A binder for this translation initiation factor, from an unclassified Chamaesiphon, faced a mixed surface: a largely helical site where leucines and an alanine lie among charged and polar side chains. The chemical problem was to cover the nonpolar atoms without stranding the polar groups away from water or a hydrogen-bond partner.

The target sequence was: MYKDKSFHTLKQMNKIAYREFGDEEPDTDETAELPPNQHKLKIEASRKGKGGKTVTIISGFQVSPETLSSLTKALKNQCGSGGAMKDNTIEIQGDHRQKLLEIVTKLGYKAKLSGG

The starting binder, a 126-residue nanobody, was: EVQLVESGGGVVQPGGSLRLSCAASGFIFDLYALYWYRQAAGIERELIASIDYLGKTAYVKSVKGRFTISRDNSENTMYLQMNSLRAEDTGLYYCAKSKVPLRKGSLSVPEADLYWGQGTLVTVSS

Residues are numbered sequentially along each chain, without an antibody numbering scheme. All structures and outcomes were computed predictions, and none was confirmed by experiment. Each mutant was made from the baseline, the best design up to that point, and compared with it.

## L31I+L107F

L31I+L107F was predicted to be a far worse binder than the baseline. Binder L31, in CDR1, had nestled among target S70, L71, A74 and L107, while the binder's own L107, in CDR3, lay against target I16. The mutant could not be placed reliably on the target. Isoleucine branches closer to the backbone than leucine and may have fitted poorly, although either mutation could have been responsible.

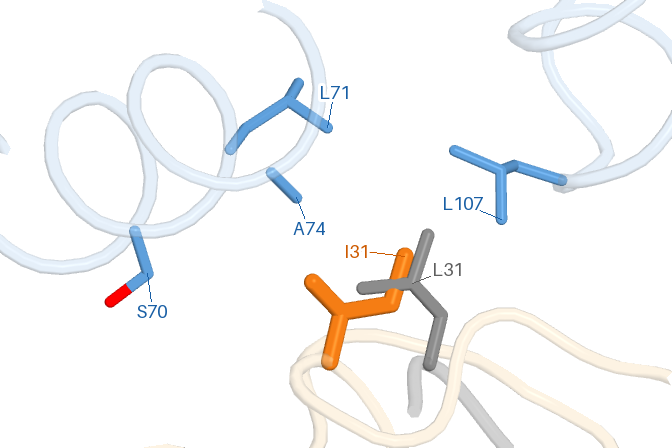
L31I is shown with target S70, L71, A74 and L107, with the old side chain gray, the new one orange and target residues blue. The close-ups each come from a single predicted structure, whose polar contacts are dashed; the text goes by what most predictions agree on, which may be fewer bonds.

## D30E+G105A

With D30E+G105A, the binder's predicted hold on the target was stronger. In CDR1, D30 had only grazed target N77, whereas E30 rested against target A74 in a shifted pose. Glutamate keeps the charge and adds a methylene, which may have helped it reach the alanine. Binder position 105, in CDR3, made no lasting contact before or after, but an effect on loop shape could not be excluded. Both mutations were carried forward into the new baseline.

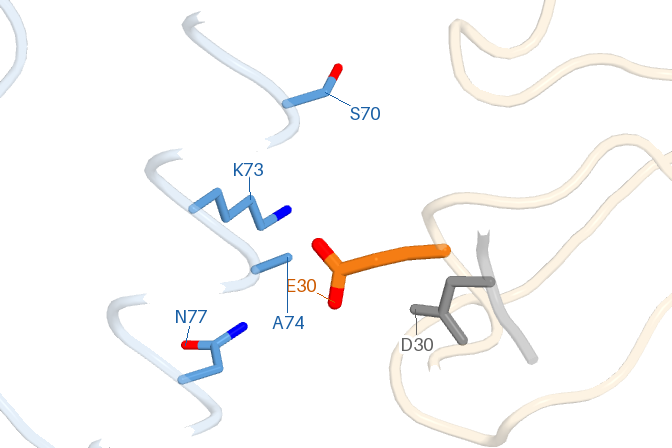
D30E is shown with target S70, K73, A74 and N77.

## L31Y+L102I

Making L31Y+L102I was expected to compromise binding severely. Binder L31 and the CDR3 residue L102 had both touched target L71, with L102 also meeting target T67. No dependable pose remained. A bulky tyrosine may have crowded the space that L31 had filled.

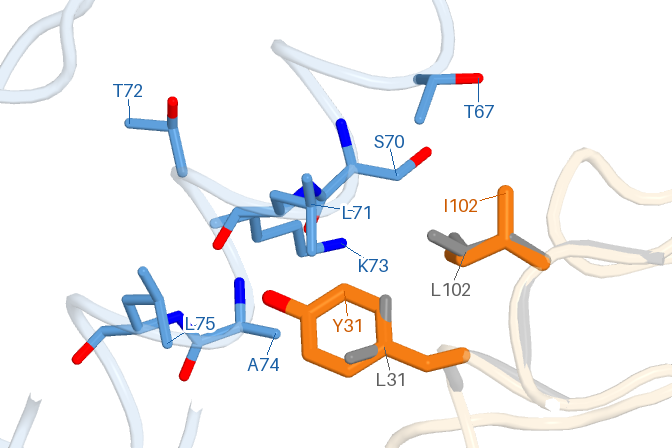
L31Y+L102I is laid onto the earlier pose, near target T67, S70, L71 and A74.

## Y59F+L102I

With Y59F+L102I, modelled engagement of the target persisted about unchanged, so the baseline was kept. The pose shifted, and binder position 59, in CDR2, traded a faint touch on target F21 for packing against target Y18. Binder I102 kept target T67 but lost L71. A gain and a loss may have cancelled, or both may have been small. The tolerance of L102I here pointed to L31Y as the main trouble in the preceding mutant.

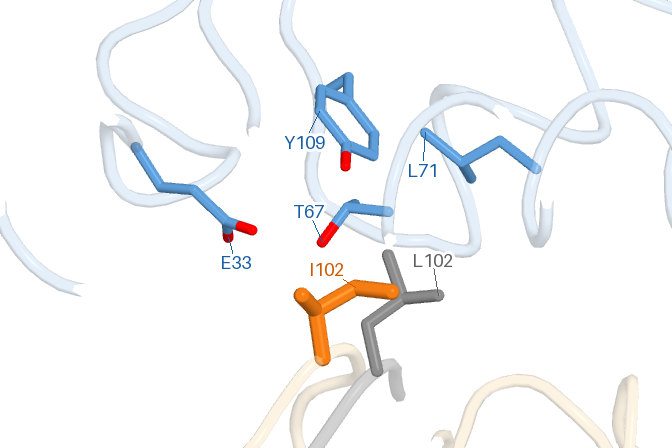
L102I is shown with target E33, T67, L71 and Y109.

## Y53A+P110S

Against the baseline, Y53A+P110S likely lost on predicted binding. Binder Y53, in CDR2, had formed a hydrogen bond with target T67 and leaned on target S70. Alanine, lacking both ring and hydroxyl, kept neither contact, and the pose moved. In CDR3, P110S gave up only a marginal contact with target T9, making the tyrosine the more plausible loss.

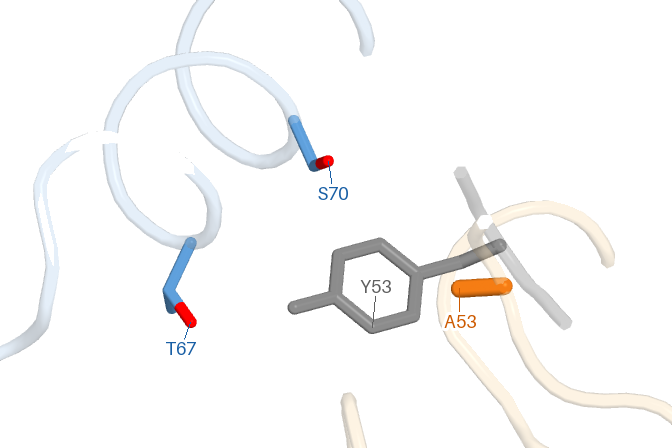
Y53A is shown with target T67 and S70.

## L54F+Y59N

L54F+Y59N was computed to be a worse binder than the baseline. In a shifted pose, binder F54 in CDR2 still lay against target E66, as leucine had, while N59 lost the tyrosine's slight contact with target F21. These modest differences did not clearly explain the decline.

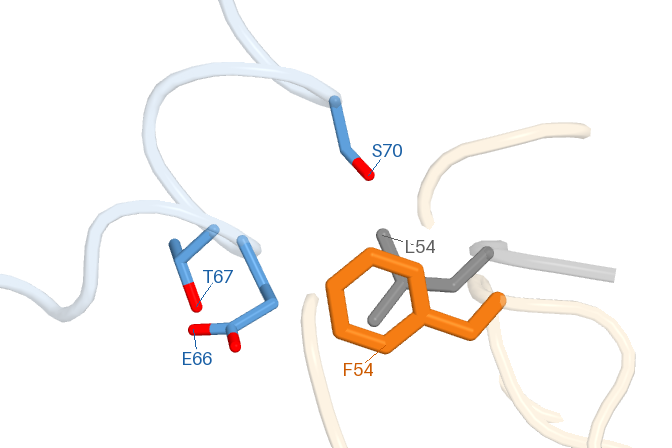
L54F is shown with target E66, T67 and S70.

## L54K+L102D

In the L54K+L102D mutant, the predicted hold was far weaker. Binder L54 had met target E66, and L102 had covered target T67 and L71, but the mutant had no credible placement. Lysine might seem a natural partner for glutamate, yet nothing supported such a pairing here. Aspartate beside target L71 was a plausible liability, because stripping water from a charge to set it against hydrocarbon is costly.

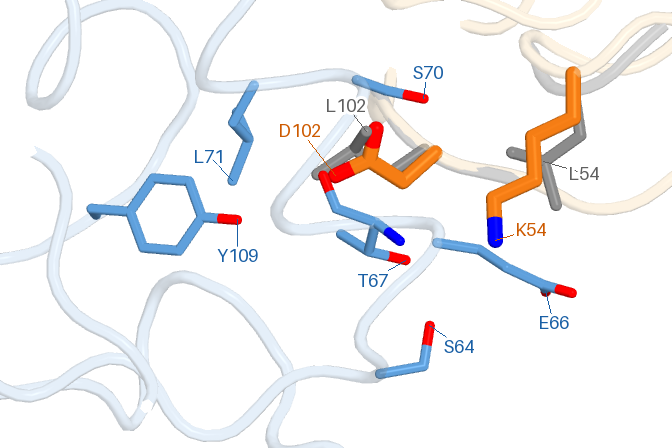
L54K+L102D is laid onto the earlier pose, near target E66, T67, L71 and Y109.

## L54T+P110F

L54T+P110F was expected to impair binding. The pose changed, with binder T54 still against target E66 and F110 lacking the proline's glancing contact with target T9. Threonine may have matched the glutamate's hydrocarbon stem less well than leucine, though removing a proline could also have loosened CDR3.

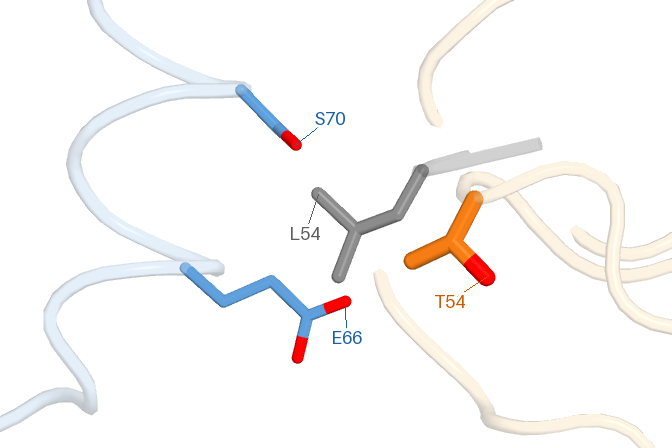
L54T is shown with target E66 and S70.

## E30I+V109Y

With E30I+V109Y, modelled engagement waned sharply. Binder E30 had rested on target A74, and V109 in CDR3 had no regular partner; the mutant's position was too uncertain to assign contacts. Isoleucine may have suited the polar surroundings of target A74 poorly, or tyrosine may have disturbed CDR3.

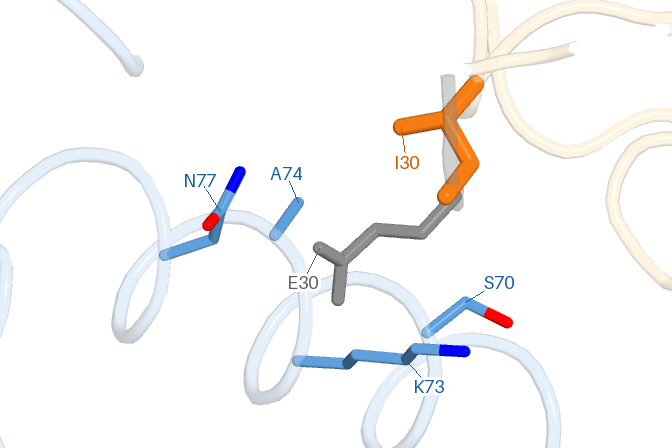
E30I is shown with target S70, K73, A74 and N77.

## L31T+E111N

L31T+E111N lost heavily to the baseline on predicted binding. No trustworthy complex emerged. Since binder E111 in CDR3 had made no stable contact, suspicion fell on position 31, where threonine would bring a shorter, more polar side chain to target L71, A74 and L107.

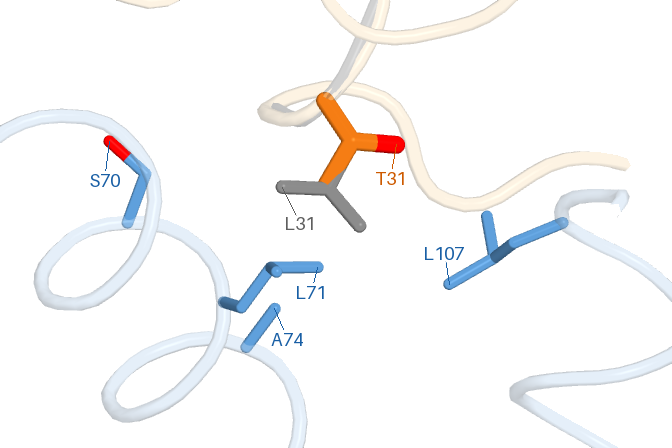
L31T is laid onto the earlier pose, near target S70, L71, A74 and L107.

## L31V+E111A

L31V+E111A was predicted to bind far worse than the baseline. Valine preserved the nonpolar character of binder L31, yet the pose again became uncertain. Isoleucine, tyrosine, threonine and valine had all fared badly here, suggesting that the patch around target L71 and A74 favored leucine's particular length and branching. Each came with a second mutation, so this remained an inference.

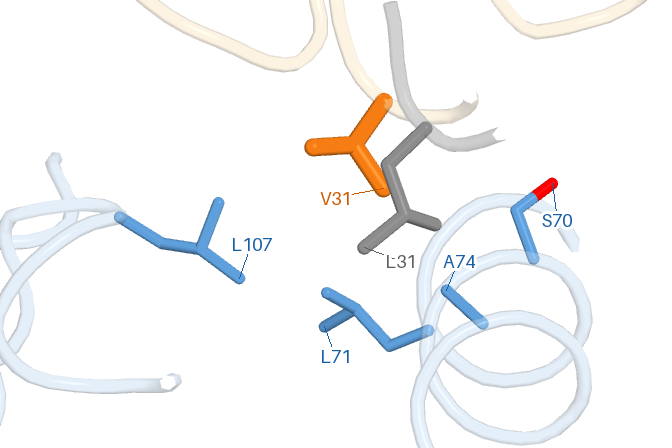
L31V is shown with target S70, L71, A74 and L107.

## Y59F+S108E

In the Y59F+S108E mutant, the computed hold was essentially unchanged, and neither mutation was kept. Binder F59 settled against target F21, which tyrosine had only brushed, while position 108 in CDR3 stayed without a consistent partner. As the pose shifted, binder T57 gained a hydrogen bond to the backbone of target E20, and binder L54 lost its packing against target E66. The interface seemed to have exchanged contacts without net benefit.

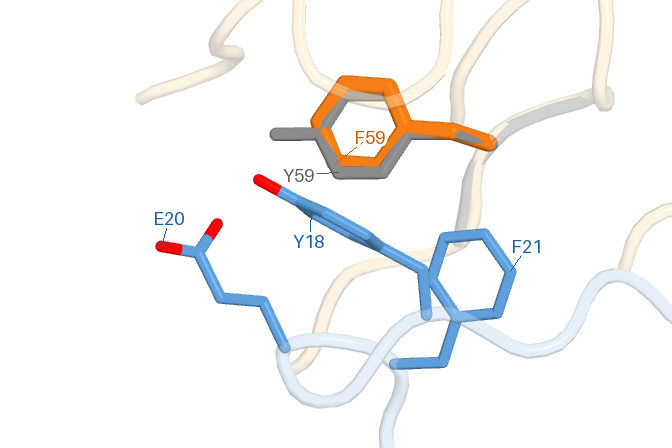
Y59F is shown near target Y18, E20 and F21, with the old binder laid onto the new pose.

## Y53L+S108T

Making Y53L+S108T was expected to damage binding greatly. The mutant found no convincing pose. Leucine could reproduce neither the hydrogen bond from binder Y53 to target T67 nor its flat ring beside target S70. Binder S108 had no persistent contact to lose, which made Y53L the likelier cause.

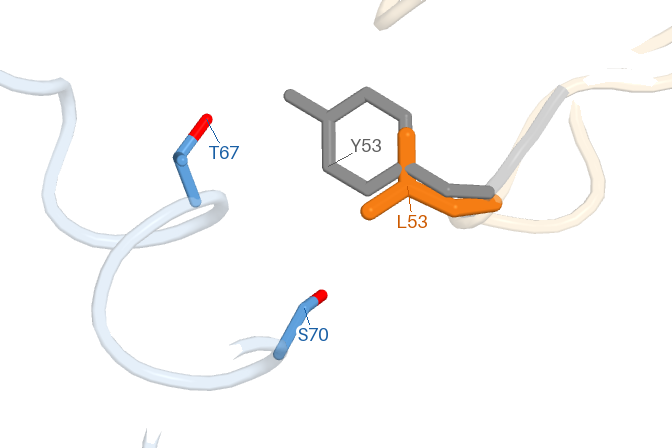
Y53L is laid onto the earlier pose, near target T67 and S70.

## Y53S+S108H

With Y53S+S108H, predicted engagement fell steeply. Its contacts could not be assigned with confidence. Serine retains a hydroxyl but holds it much nearer the backbone, probably too near to replace binder Y53 at target T67 and S70. A larger residue at the previously unengaged binder position 108 may also have interfered.

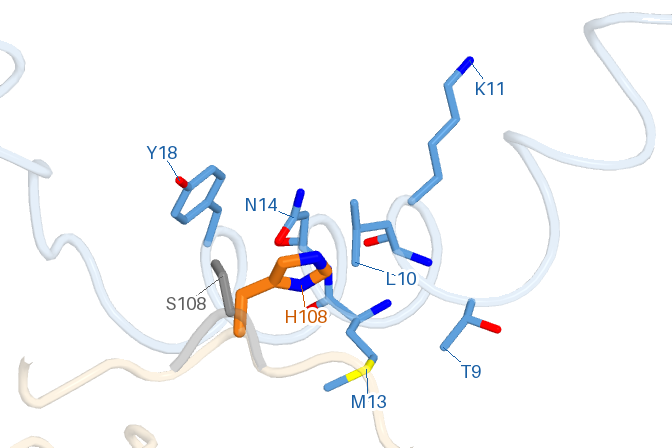
S108H is laid onto the earlier pose, near target T9, L10, M13, N14 and Y18.

## Y53M+P101V

Against the baseline, Y53M+P101V lost by a wide margin on modelled binding. It altered both binder Y53, at target T67 and S70, and the CDR3 residue P101, at target L107, and no reliable pose survived. Methionine lacks tyrosine's ring and hydroxyl, and valine lacks proline's backbone constraint, so either change could have mattered.

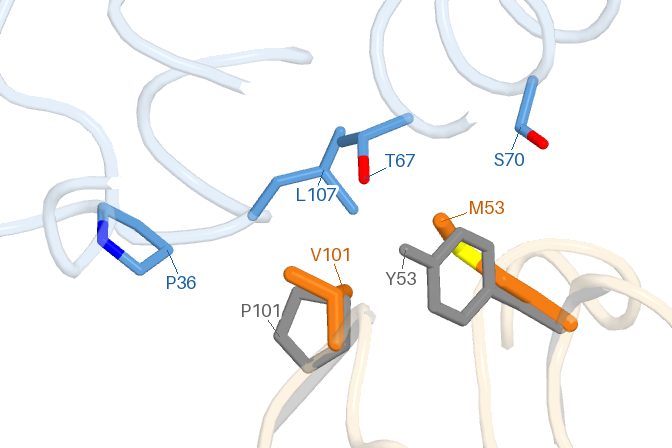
Y53M+P101V is laid onto the earlier pose, near target P36, T67, S70 and L107.

## L54H+E111F

L54H+E111F was a worse predicted binder than the baseline. In a shifted pose, binder H54 kept the packing against target E66 and added a hydrogen bond to it, while position 111 remained unengaged. The contacts alone did not explain the result, though an exposed hydrogen bond often earns little because water already satisfies both partners.

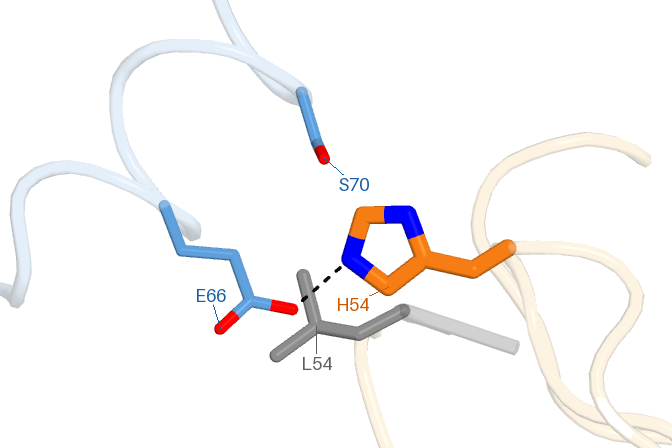
L54H is shown with target E66 and S70.

## L54S+L102W

In the L54S+L102W mutant, the predicted hold was weaker. Binder W102 retained target T67 and L71, reached target Y109 and formed a hydrogen bond with target S70. However, binder S54 scarcely reached target E66, and in the altered pose binder Y53 picked up packing against E66 but lost its hydrogen bond to T67. These losses may have outweighed what the large ring added.

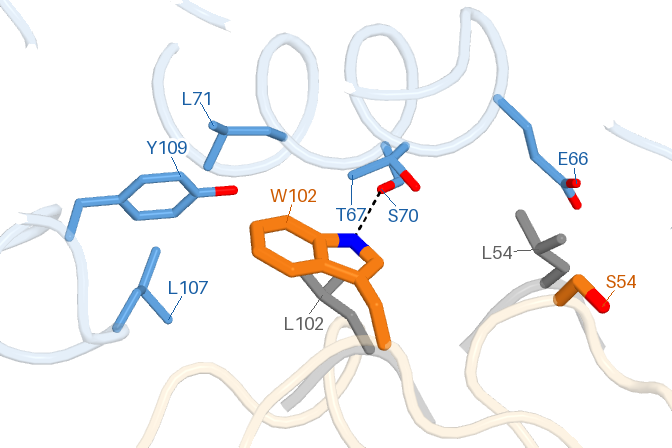
L54S+L102W is shown with target E66, T67, S70, L71 and Y109.

## K99R+L102F

K99R+L102F was expected to improve binding greatly. Binder F102 kept leucine's contacts with target T67 and L71 and extended to target Y109. The pose shifted, and binder L107 came to rest against target Y18. Position 99, in CDR3, had no sustained contact as lysine or arginine. Fuller coverage of a nonpolar patch by phenylalanine was the simplest explanation, although no mutant separated it from K99R. Both mutations were kept.

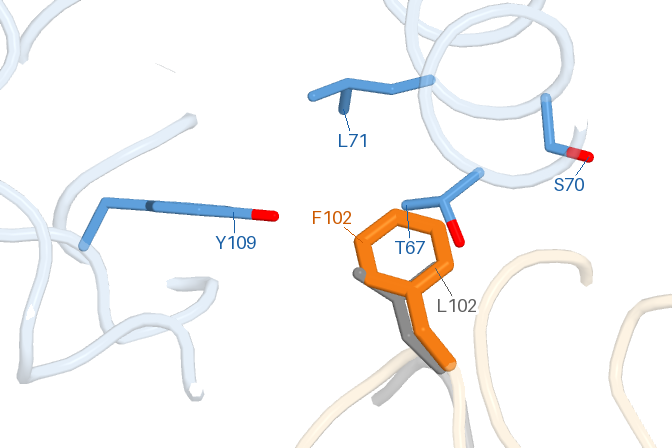
L102F is shown with target T67, S70, L71 and Y109.

## The resulting design

The best design overall carried D30E+K99R+L102F+G105A. Its interface was modelled with confidence, and it was predicted to bind far better than the start.

Its sequence was: EVQLVESGGGVVQPGGSLRLSCAASGFIFELYALYWYRQAAGIERELIASIDYLGKTAYVKSVKGRFTISRDNSENTMYLQMNSLRAEDTGLYYCAKSRVPFRKASLSVPEADLYWGQGTLVTVSS

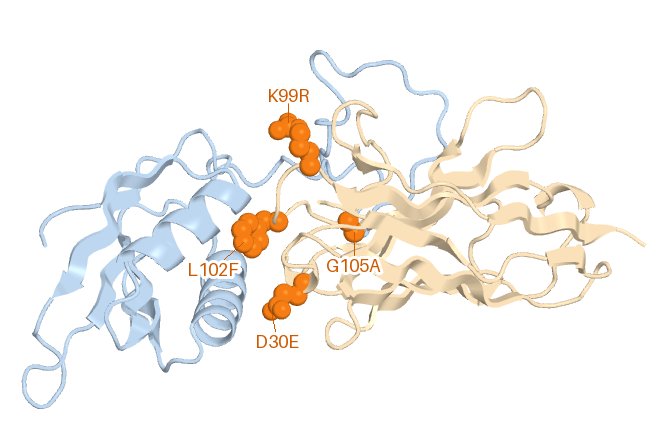
The whole final complex is shown with the target pale blue, the binder pale orange and the side chains of D30E+K99R+L102F+G105A as orange spheres.

For this target, the predictions favored a closely fitted nonpolar center: leucine at binder position 31 against target S70, L71, A74 and L107, and phenylalanine at 102 against target T67, L71 and Y109. Around it they favored tyrosine at 53, offering a hydrogen bond to target T67 and packing against S70, leucine at 54 beside target E66, and glutamate at 30 against target A74. Binder Y32 and P101 also covered target L107, binder I28 met target Q78, binder K64 and L107 met target Y18, and the backbone of binder G26 formed a hydrogen bond with target K106. Binder R99 and A105 accompanied the gains without any evident contact role.

The predictions disfavored every mutant that replaced binder L31, Y53 or L54, even with a similar side chain or one that added a hydrogen bond, as well as those carrying aspartate at 102 or isoleucine at 30. Because the mutations came in pairs, these preferences were inferred, but together they favored preserving the close fit of CDR1 and CDR2 while extending aromatic contact from CDR3.